The target is a bacterial DUF1643 domain-containing protein.

Target sequence: MNDLFPQEPLAILSEDRVYRYFLSRQWGISGKKIAFIGLNPSTADAENDDPTIRRCIAFAKAFGGTSLSMVNLFAHRATNPSELLIAKDPVGPDNDYWLEKTILSSDLVIAAWGNHGSLLDRNKLIENKYSNYLYALAITKQGMPGHPLYLRSEVTPVRYYSQNTTTQYSQKE

Starting minibinder sequence: MLKKRKIDPERRERILEAAVKHAKQKDFMLWFLRKYADEGAVRKYEELHAESEEKLAEYIREVVEEILERM

Modelled complex:
Amino acid sequence: MNDLFPQEPLAILSEDRVYRYFLSRQWGISGKKIAFIGLNPSTADAENDDPTIRRCIAFAKAFGGTSLSMVNLFAHRATNPSELLIAKDPVGPDNDYWLEKTILSSDLVIAAWGNHGSLLDRNKLIENKYSNYLYALAITKQGMPGHPLYLRSEVTPVRYYSQNTTTQYSQKE
Amino acid sequence: MLKKRKIDPERRERILEAAVKHAKQKDFMLWFLRKYADEGAVRKYEELHAESEEKLAEYIREVVEEILERM
């Protein structure tokens, strides 16, 4: 145990492994703490990355990060988002805790949940509560933050807001 | 003799409302119908998707309701 430099857990899964509430990777200590908010976890865990996690690490490094945290709108693990529709509790009982903890402790928070973030209006709950924290790498035609797998490596974070926040942006331009 | 799962009525209604809201999202619904329904439902979905948003929503609600009853 490193008492001088407490480490984030590599992953937090429920006991039945139905939920993954949090995943982190660290490759330095002096840079930014970068967080991504995805739709839902797939197969990555403490020791194994999936293609989405590898892509998020690459972006975090490009943005000057030395750590990645991954949280999701829904904690329910699934490889296809349609499975969330009939899941008994797709959000998961501890997910709001890990979302807030991660958002408030990160230097840059990138929303990346794609068009399916509107499932059960989950994106609106997170957007309303954390609107001042959110960036995106791209904004889809439906106004949702783009999924990282489909983006060029040269994109940089931009301020993310709901479709009715245009008047709020006019102050800065 | 079948054991039926009892879904909380509030949760059942939330699922049905979400399904109707996502009815037009073709890739989402086709994957769902292939997994939880059958090829007849897929064919009917594609037909209604091309014809009528209202009839599509009604059909999706009926299919998902039947799926939840079987669970």

All structures and outcomes below came from computational prediction, and none was confirmed by experiment.

## Variant 1

Binder His22, in helix 1, was changed to Met, and Gln25, in the following loop, to His. His22 had rested against target Leu119, and Gln25 had hydrogen-bonded to target His116. With these changes, the binder likely ranked above the starting design, and it became the parent.

Met22 kept the Leu119 contact, while His25 lay against target Asn115 and His116. Binder Arg11 lost its hydrogen bond to the backbone of target Ala87. Flexible, nonpolar methionine may suit a leucine neighbor, but neither change was tested alone.

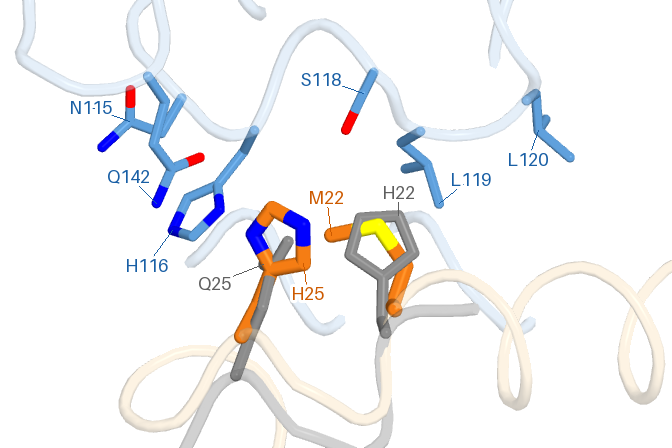
His22 to Met and Gln25 to His near target Asn115, His116 and Leu119, with old side chains gray, new ones orange and target residues blue. Only one of the repeated predictions is pictured each time, with dashes for its possible hydrogen bonds; a bond that most other predictions lack is treated as absent in the text.

## Variant 2

Binder Arg11 (helix 1) was changed to Leu, and Phe28 (helix 2) to Pro. Arg11 had hydrogen-bonded to the backbone of target Ile86 and leaned on Lys88. Phe28 had nestled among target Pro81, Ser82, Leu85, His116 and Leu119. The variant was predicted to be affinity-lowering and was discarded.

Leu11 only grazed target Leu120, and Pro28 retained just a backbone hydrogen bond to Ser82. New contacts from binder Arg14, Ala18 and Met22 apparently could not make up for the lost arginine and aromatic ring.

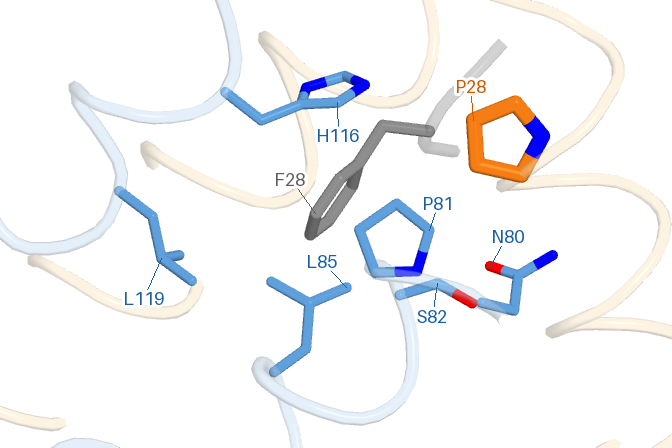
Phe28 to Pro near target Pro81, Ser82, Leu85, His116 and Leu119.

## Variant 3

Binder Lys21, in helix 1, had formed a salt bridge with target Asp121 and was changed to His. The variant gained predicted affinity and became the parent.

His21 sat against target Ser118 and hydrogen-bonded to both its side chain and its backbone. A compact ring making these bonds may have been worth more than a flexible lysine's ion pair.

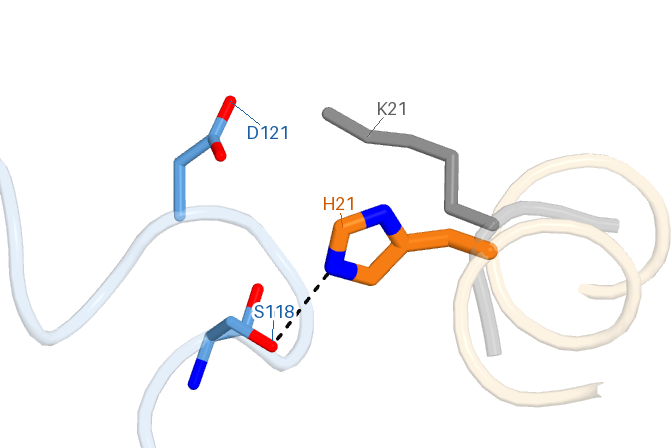
Lys21 to His near target Ser118 and Asp121.

## Variant 4

Binder Trp31, in helix 2, had lain across target Asn80, Ser82 and Glu83 and was changed to Pro. With proline here, the binder likely ranked above the parent, and the change was kept.

Pro31 only brushed Asn80 and Ser82, and binder Phe28 lost its backbone hydrogen bond to Ser82. The contacts did not explain the gain, although a bulky indole may have been a poor match for this polar patch.

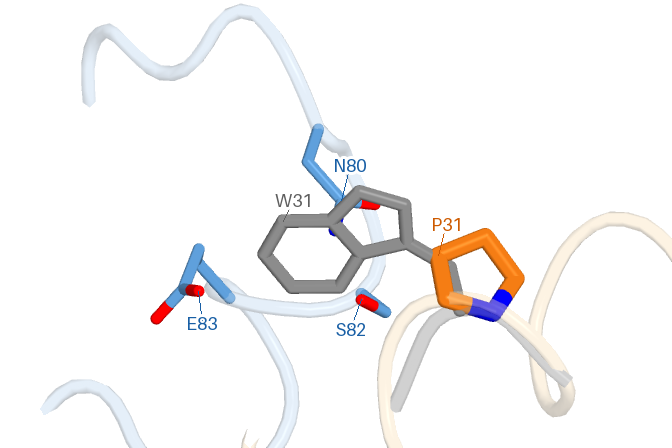
Trp31 to Pro near target Asn80, Ser82 and Glu83.

## Variant 5

Binder Met22, by now touching target His116 and Leu119, was changed back to His. Glu53, in helix 4 and without lasting target contact, was changed to Arg. The variant was predicted to be strongly affinity-lowering and was dropped.

His22 touched only Leu119, and Arg53 found no partner. Binder Arg11 regained its bond to target Ala87, but binder Ile15, His21 and His25 each lost some packing. This agreed with a preference for methionine at 22, though Arg53 could have contributed.

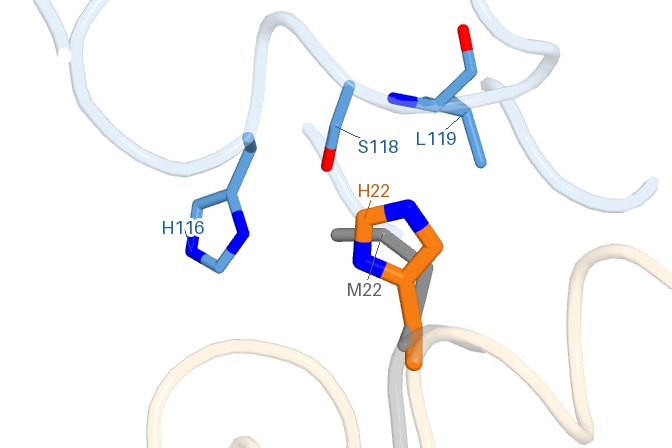
Met22 to His near target His116, Ser118 and Leu119.

## Variant 6

Binder Lys24, a loop residue that had skimmed target Gln142, was changed to Arg. Lys35, in helix 2, had formed a salt bridge with target Glu83 and was changed to Tyr. The variant lost predicted affinity, so the parent stayed.

Neither new side chain held a target contact. Binder His25 left target His116, while binder Arg14 gained a hydrogen bond to the backbone of target Lys88. Removing the positive charge beside Glu83 was the likeliest cost.

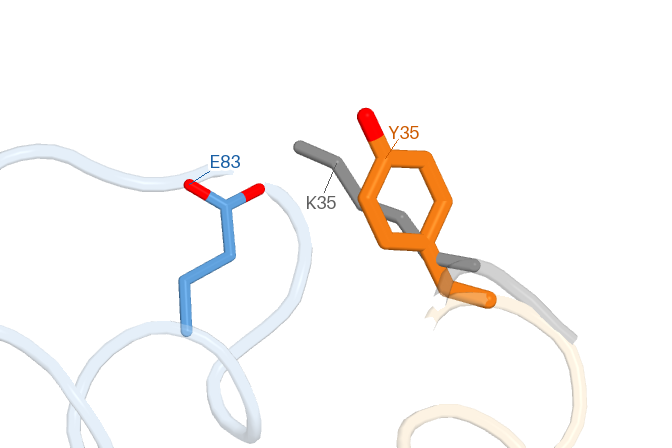
Lys35 to Tyr near target Glu83.

## Variant 7

Binder Phe28, in its largely nonpolar site, and Lys35, paired with target Glu83, were both changed to Glu. With these changes, the binder likely ranked far below the parent and was set aside.

The binder shifted on the target. Glu28 touched target Pro81 and hydrogen-bonded to His116 and, through backbone, to Asn80, but it reached neither Leu85 nor Leu119. Glu35 had no steady partner, and binder Arg11 and Ile15 let go of target Ile86. Placing charge near leucines and an acid near Glu83 probably both hurt.

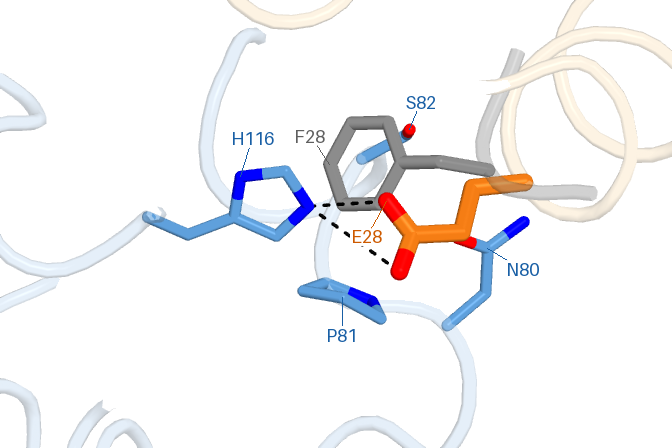
Phe28 to Glu near target Asn80, Pro81, Ser82 and His116, with the parent laid onto the variant's pose.

## Variant 8

Binder Arg11 was changed to Glu, Ile15 to Val, Pro31 to Thr and Phe32 to Glu. In helix 1, Arg11 had engaged target Ile86 and Lys88, and Ile15 had touched Ile86. In helix 2, Pro31 had grazed target Asn80 and Ser82, and Phe32 had covered Ser82, Leu85 and Ile86. The variant was predicted to be strongly affinity-lowering and was rejected.

No reliable binding position emerged. Three of the changes affected residues around Ile86, so disruption there was plausible, but no single change could be blamed.

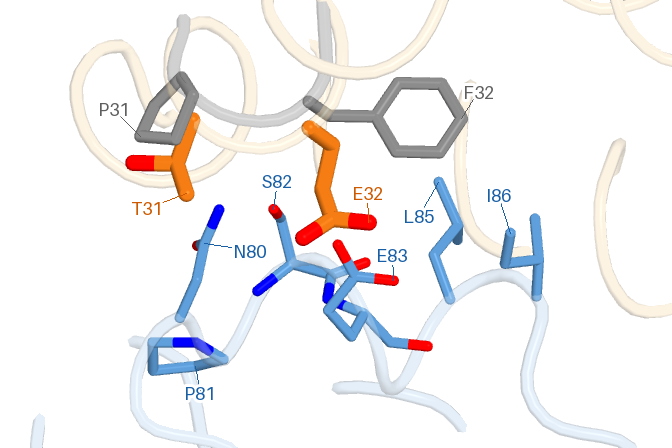
Phe32 to Glu and Pro31 to Thr near target Asn80, Ser82, Leu85 and Ile86, with the variant laid onto the parent's pose.

## Variant 9

Binder Ala19, in helix 1, had sat against target Leu85 and was changed to Leu. The variant lost much of its predicted affinity, and the parent stood.

The binder could no longer be placed with confidence. Alanine's methyl group already reached Leu85, so there was probably no room for a larger, branched side chain.

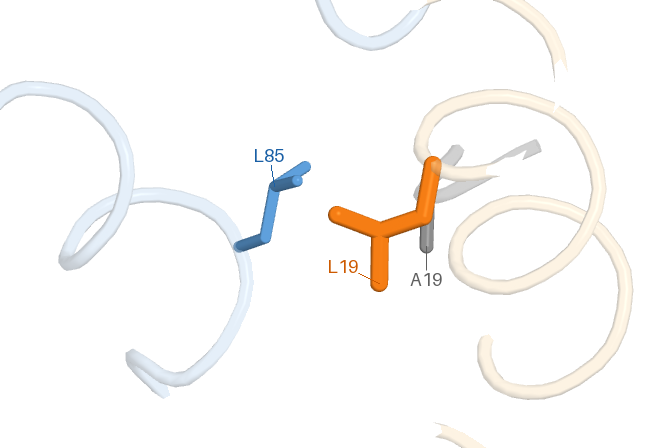
Ala19 to Leu near target Leu85.

## Variant 10

Binder Lys6 was changed to Arg and Asp8 to Pro in the N-terminal loop, along with Glu46 to Leu in helix 3 and Val63 to Ala in helix 4. None had been in steady contact with the target. With these changes, the binder likely ranked above the parent, and all four were carried forward.

The new residues also stayed off the target. Binder Arg14 gained a hydrogen bond to the backbone of target Lys88, and binder His25 lost touch with target Asn115. Any benefit was presumably indirect, perhaps through the binder's fold, and could not be assigned to one change.

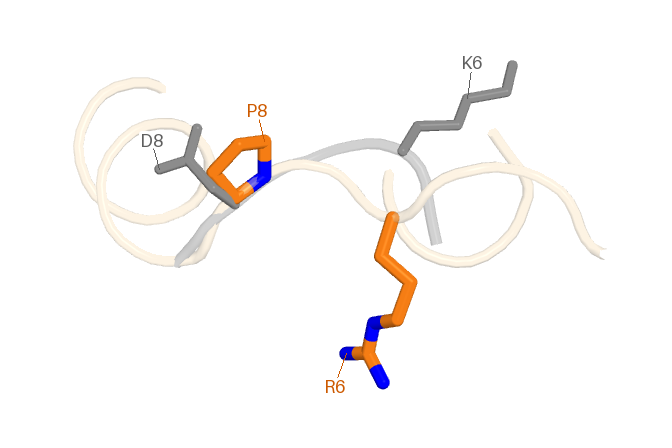
Lys6 to Arg and Asp8 to Pro, with no target residue close enough to be shown.

## Variant 11

Binder Arg11, still hydrogen-bonded to the backbone of target Ile86 and resting on Lys88, was changed to Met. The variant was predicted to be strongly affinity-lowering and was not kept.

No dependable complex was modelled. Methionine is long but lacks arginine's charge and hydrogen-bond donors, so this isolated change suggested that the guanidinium group helped anchor helix 1.

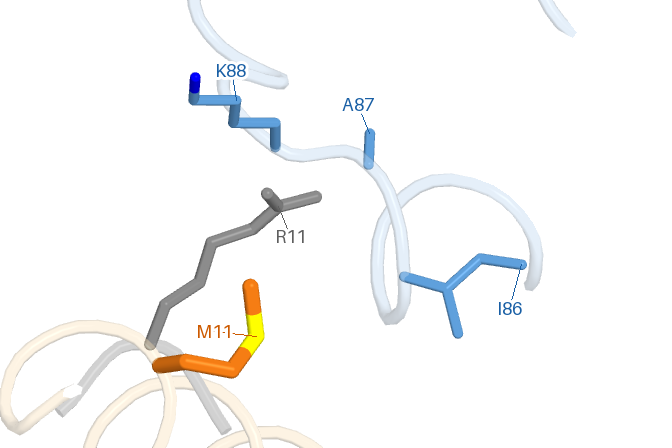
Arg11 to Met near target Ile86, Ala87 and Lys88.

## Variant 12

Binder Met22 was changed to Phe and, in helix 2, Asp27 to Asn, Phe28 to Trp and Lys35 to Leu. Met22 and Phe28 had shared target His116 and Leu119, Asp27 had hydrogen-bonded to His116, and Lys35 had paired with Glu83. The variant lost a great deal of predicted affinity and was discarded.

Its placement was uncertain. Two enlarged side chains may have crowded the same site, and the salt bridge was no longer possible, but these effects could not be separated.

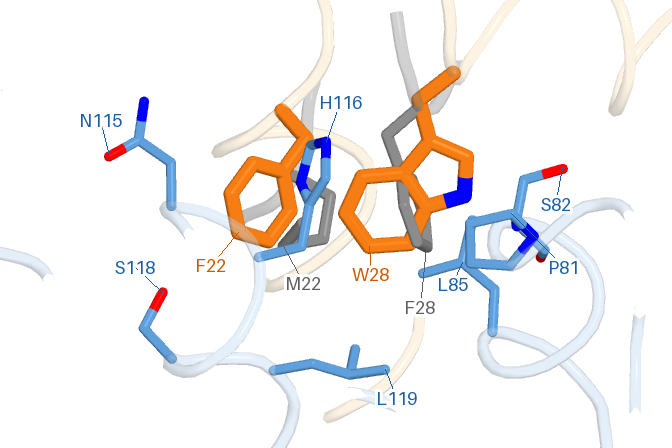
Phe28 to Trp and Met22 to Phe near target Pro81, Leu85, His116 and Leu119.

## Variant 13

Binder Arg11, the partner of target Ile86 and Lys88, was changed to Lys. Phe28, seated between target Pro81, Leu85 and Leu119, was changed to Trp. With this pair, the binder likely ranked far below the parent, which was retained.

Again, no trustworthy arrangement was found. Lysine kept the charge but not arginine's reach or bonding geometry, and tryptophan may have been too large. Either could have been responsible.

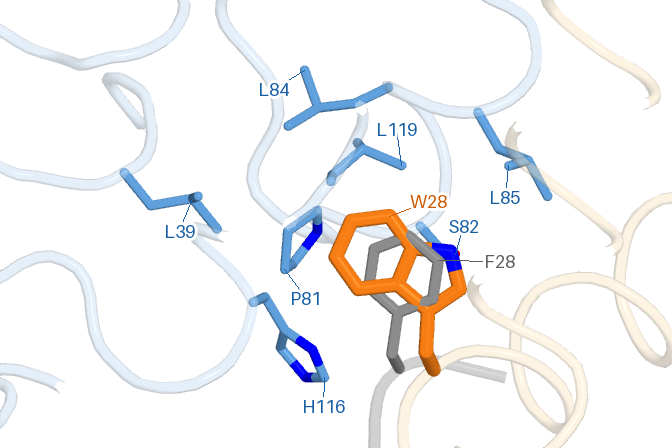
Phe28 to Trp near target Pro81, Ser82, Leu85, His116 and Leu119.

## Variant 14

Binder Phe28, in contact with target Pro81, Ser82, Leu85, His116 and Leu119, was changed to Asn. The variant was predicted to be strongly affinity-lowering and was dropped.

The binder had no well-defined position on the target. Together with the Pro, Glu and Trp variants, this suggested a site needing a nonpolar ring of about phenylalanine's size. Why Variant 2, which replaced both Phe28 and Arg11 in an earlier parent, suffered less remained unclear.

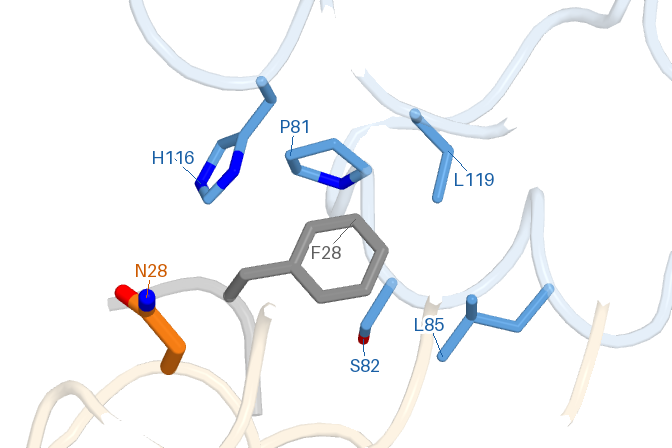
Phe28 to Asn near target Pro81, Ser82, Leu85, His116 and Leu119.

## Variant 15

Binder Asp38, a loop residue with no persistent target contact, was changed to Ser. The variant roughly kept its predicted affinity, and the parent was not replaced.

Ser38 also made no steady contact, so the charge at this position probably mattered little.

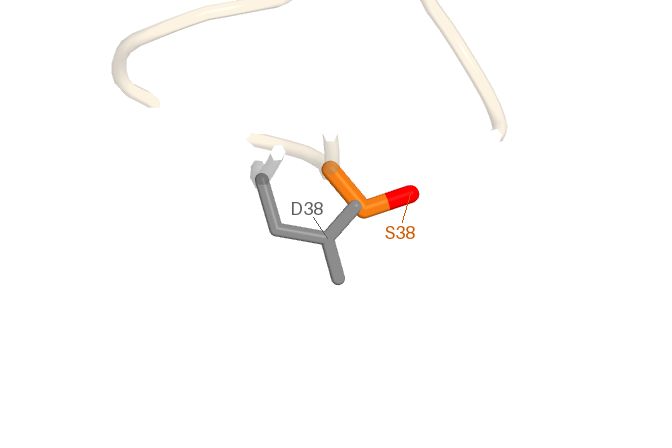
Asp38 to Ser, with no target residue near enough to appear.

## The final design and the target's preferences

Variant 10 was the best design overall, with a confidently modelled interface and a predicted ranking far above the start. It carried Arg6, Pro8, His21, Met22, His25, Pro31, Leu46 and Ala63.

Final sequence: MLKKRRIPPERRERILEAAVHMAKHKDFMLPFLRKYADEGAVRKYLELHAESEEKLAEYIREAVEEILERM

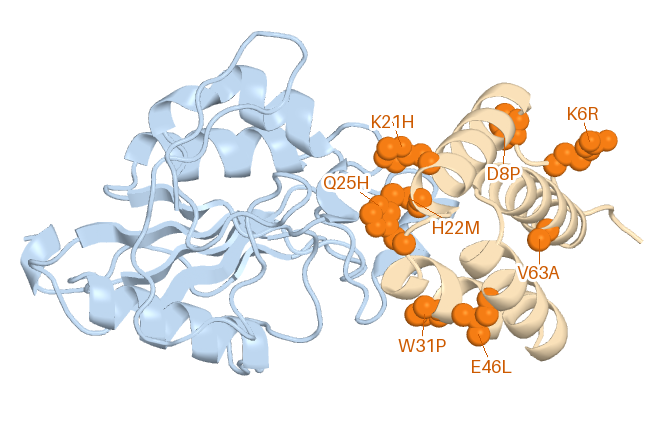
The final complex, with the target pale blue, the binder pale orange and side chains that differ from the start as orange spheres.

The predictions favored nonpolar side chains of matching size over target Leu85, Ile86 and Leu119. Single changes supported phenylalanine at binder position 28 and small alanine at 19. Ile15, Met22 and Phe32 completed this surface, though they were varied only alongside other changes.

Around it, the predictions favored arginine at binder position 11 for the target's Ile86 backbone, histidine at 21 for target Ser118, and proline over tryptophan at 31. Lysine at 35, facing target Glu83, had less direct support. In the final model, binder Arg14 also bonded to the backbone of target Ala87 and Lys88, while binder His25 and Asp27 met target His116.

The changes to avoid, on these predictions, were added bulk at 19, a polar or probably an oversized residue at 28, replacement of Arg11 and, more tentatively, loss of the positive charge at 35.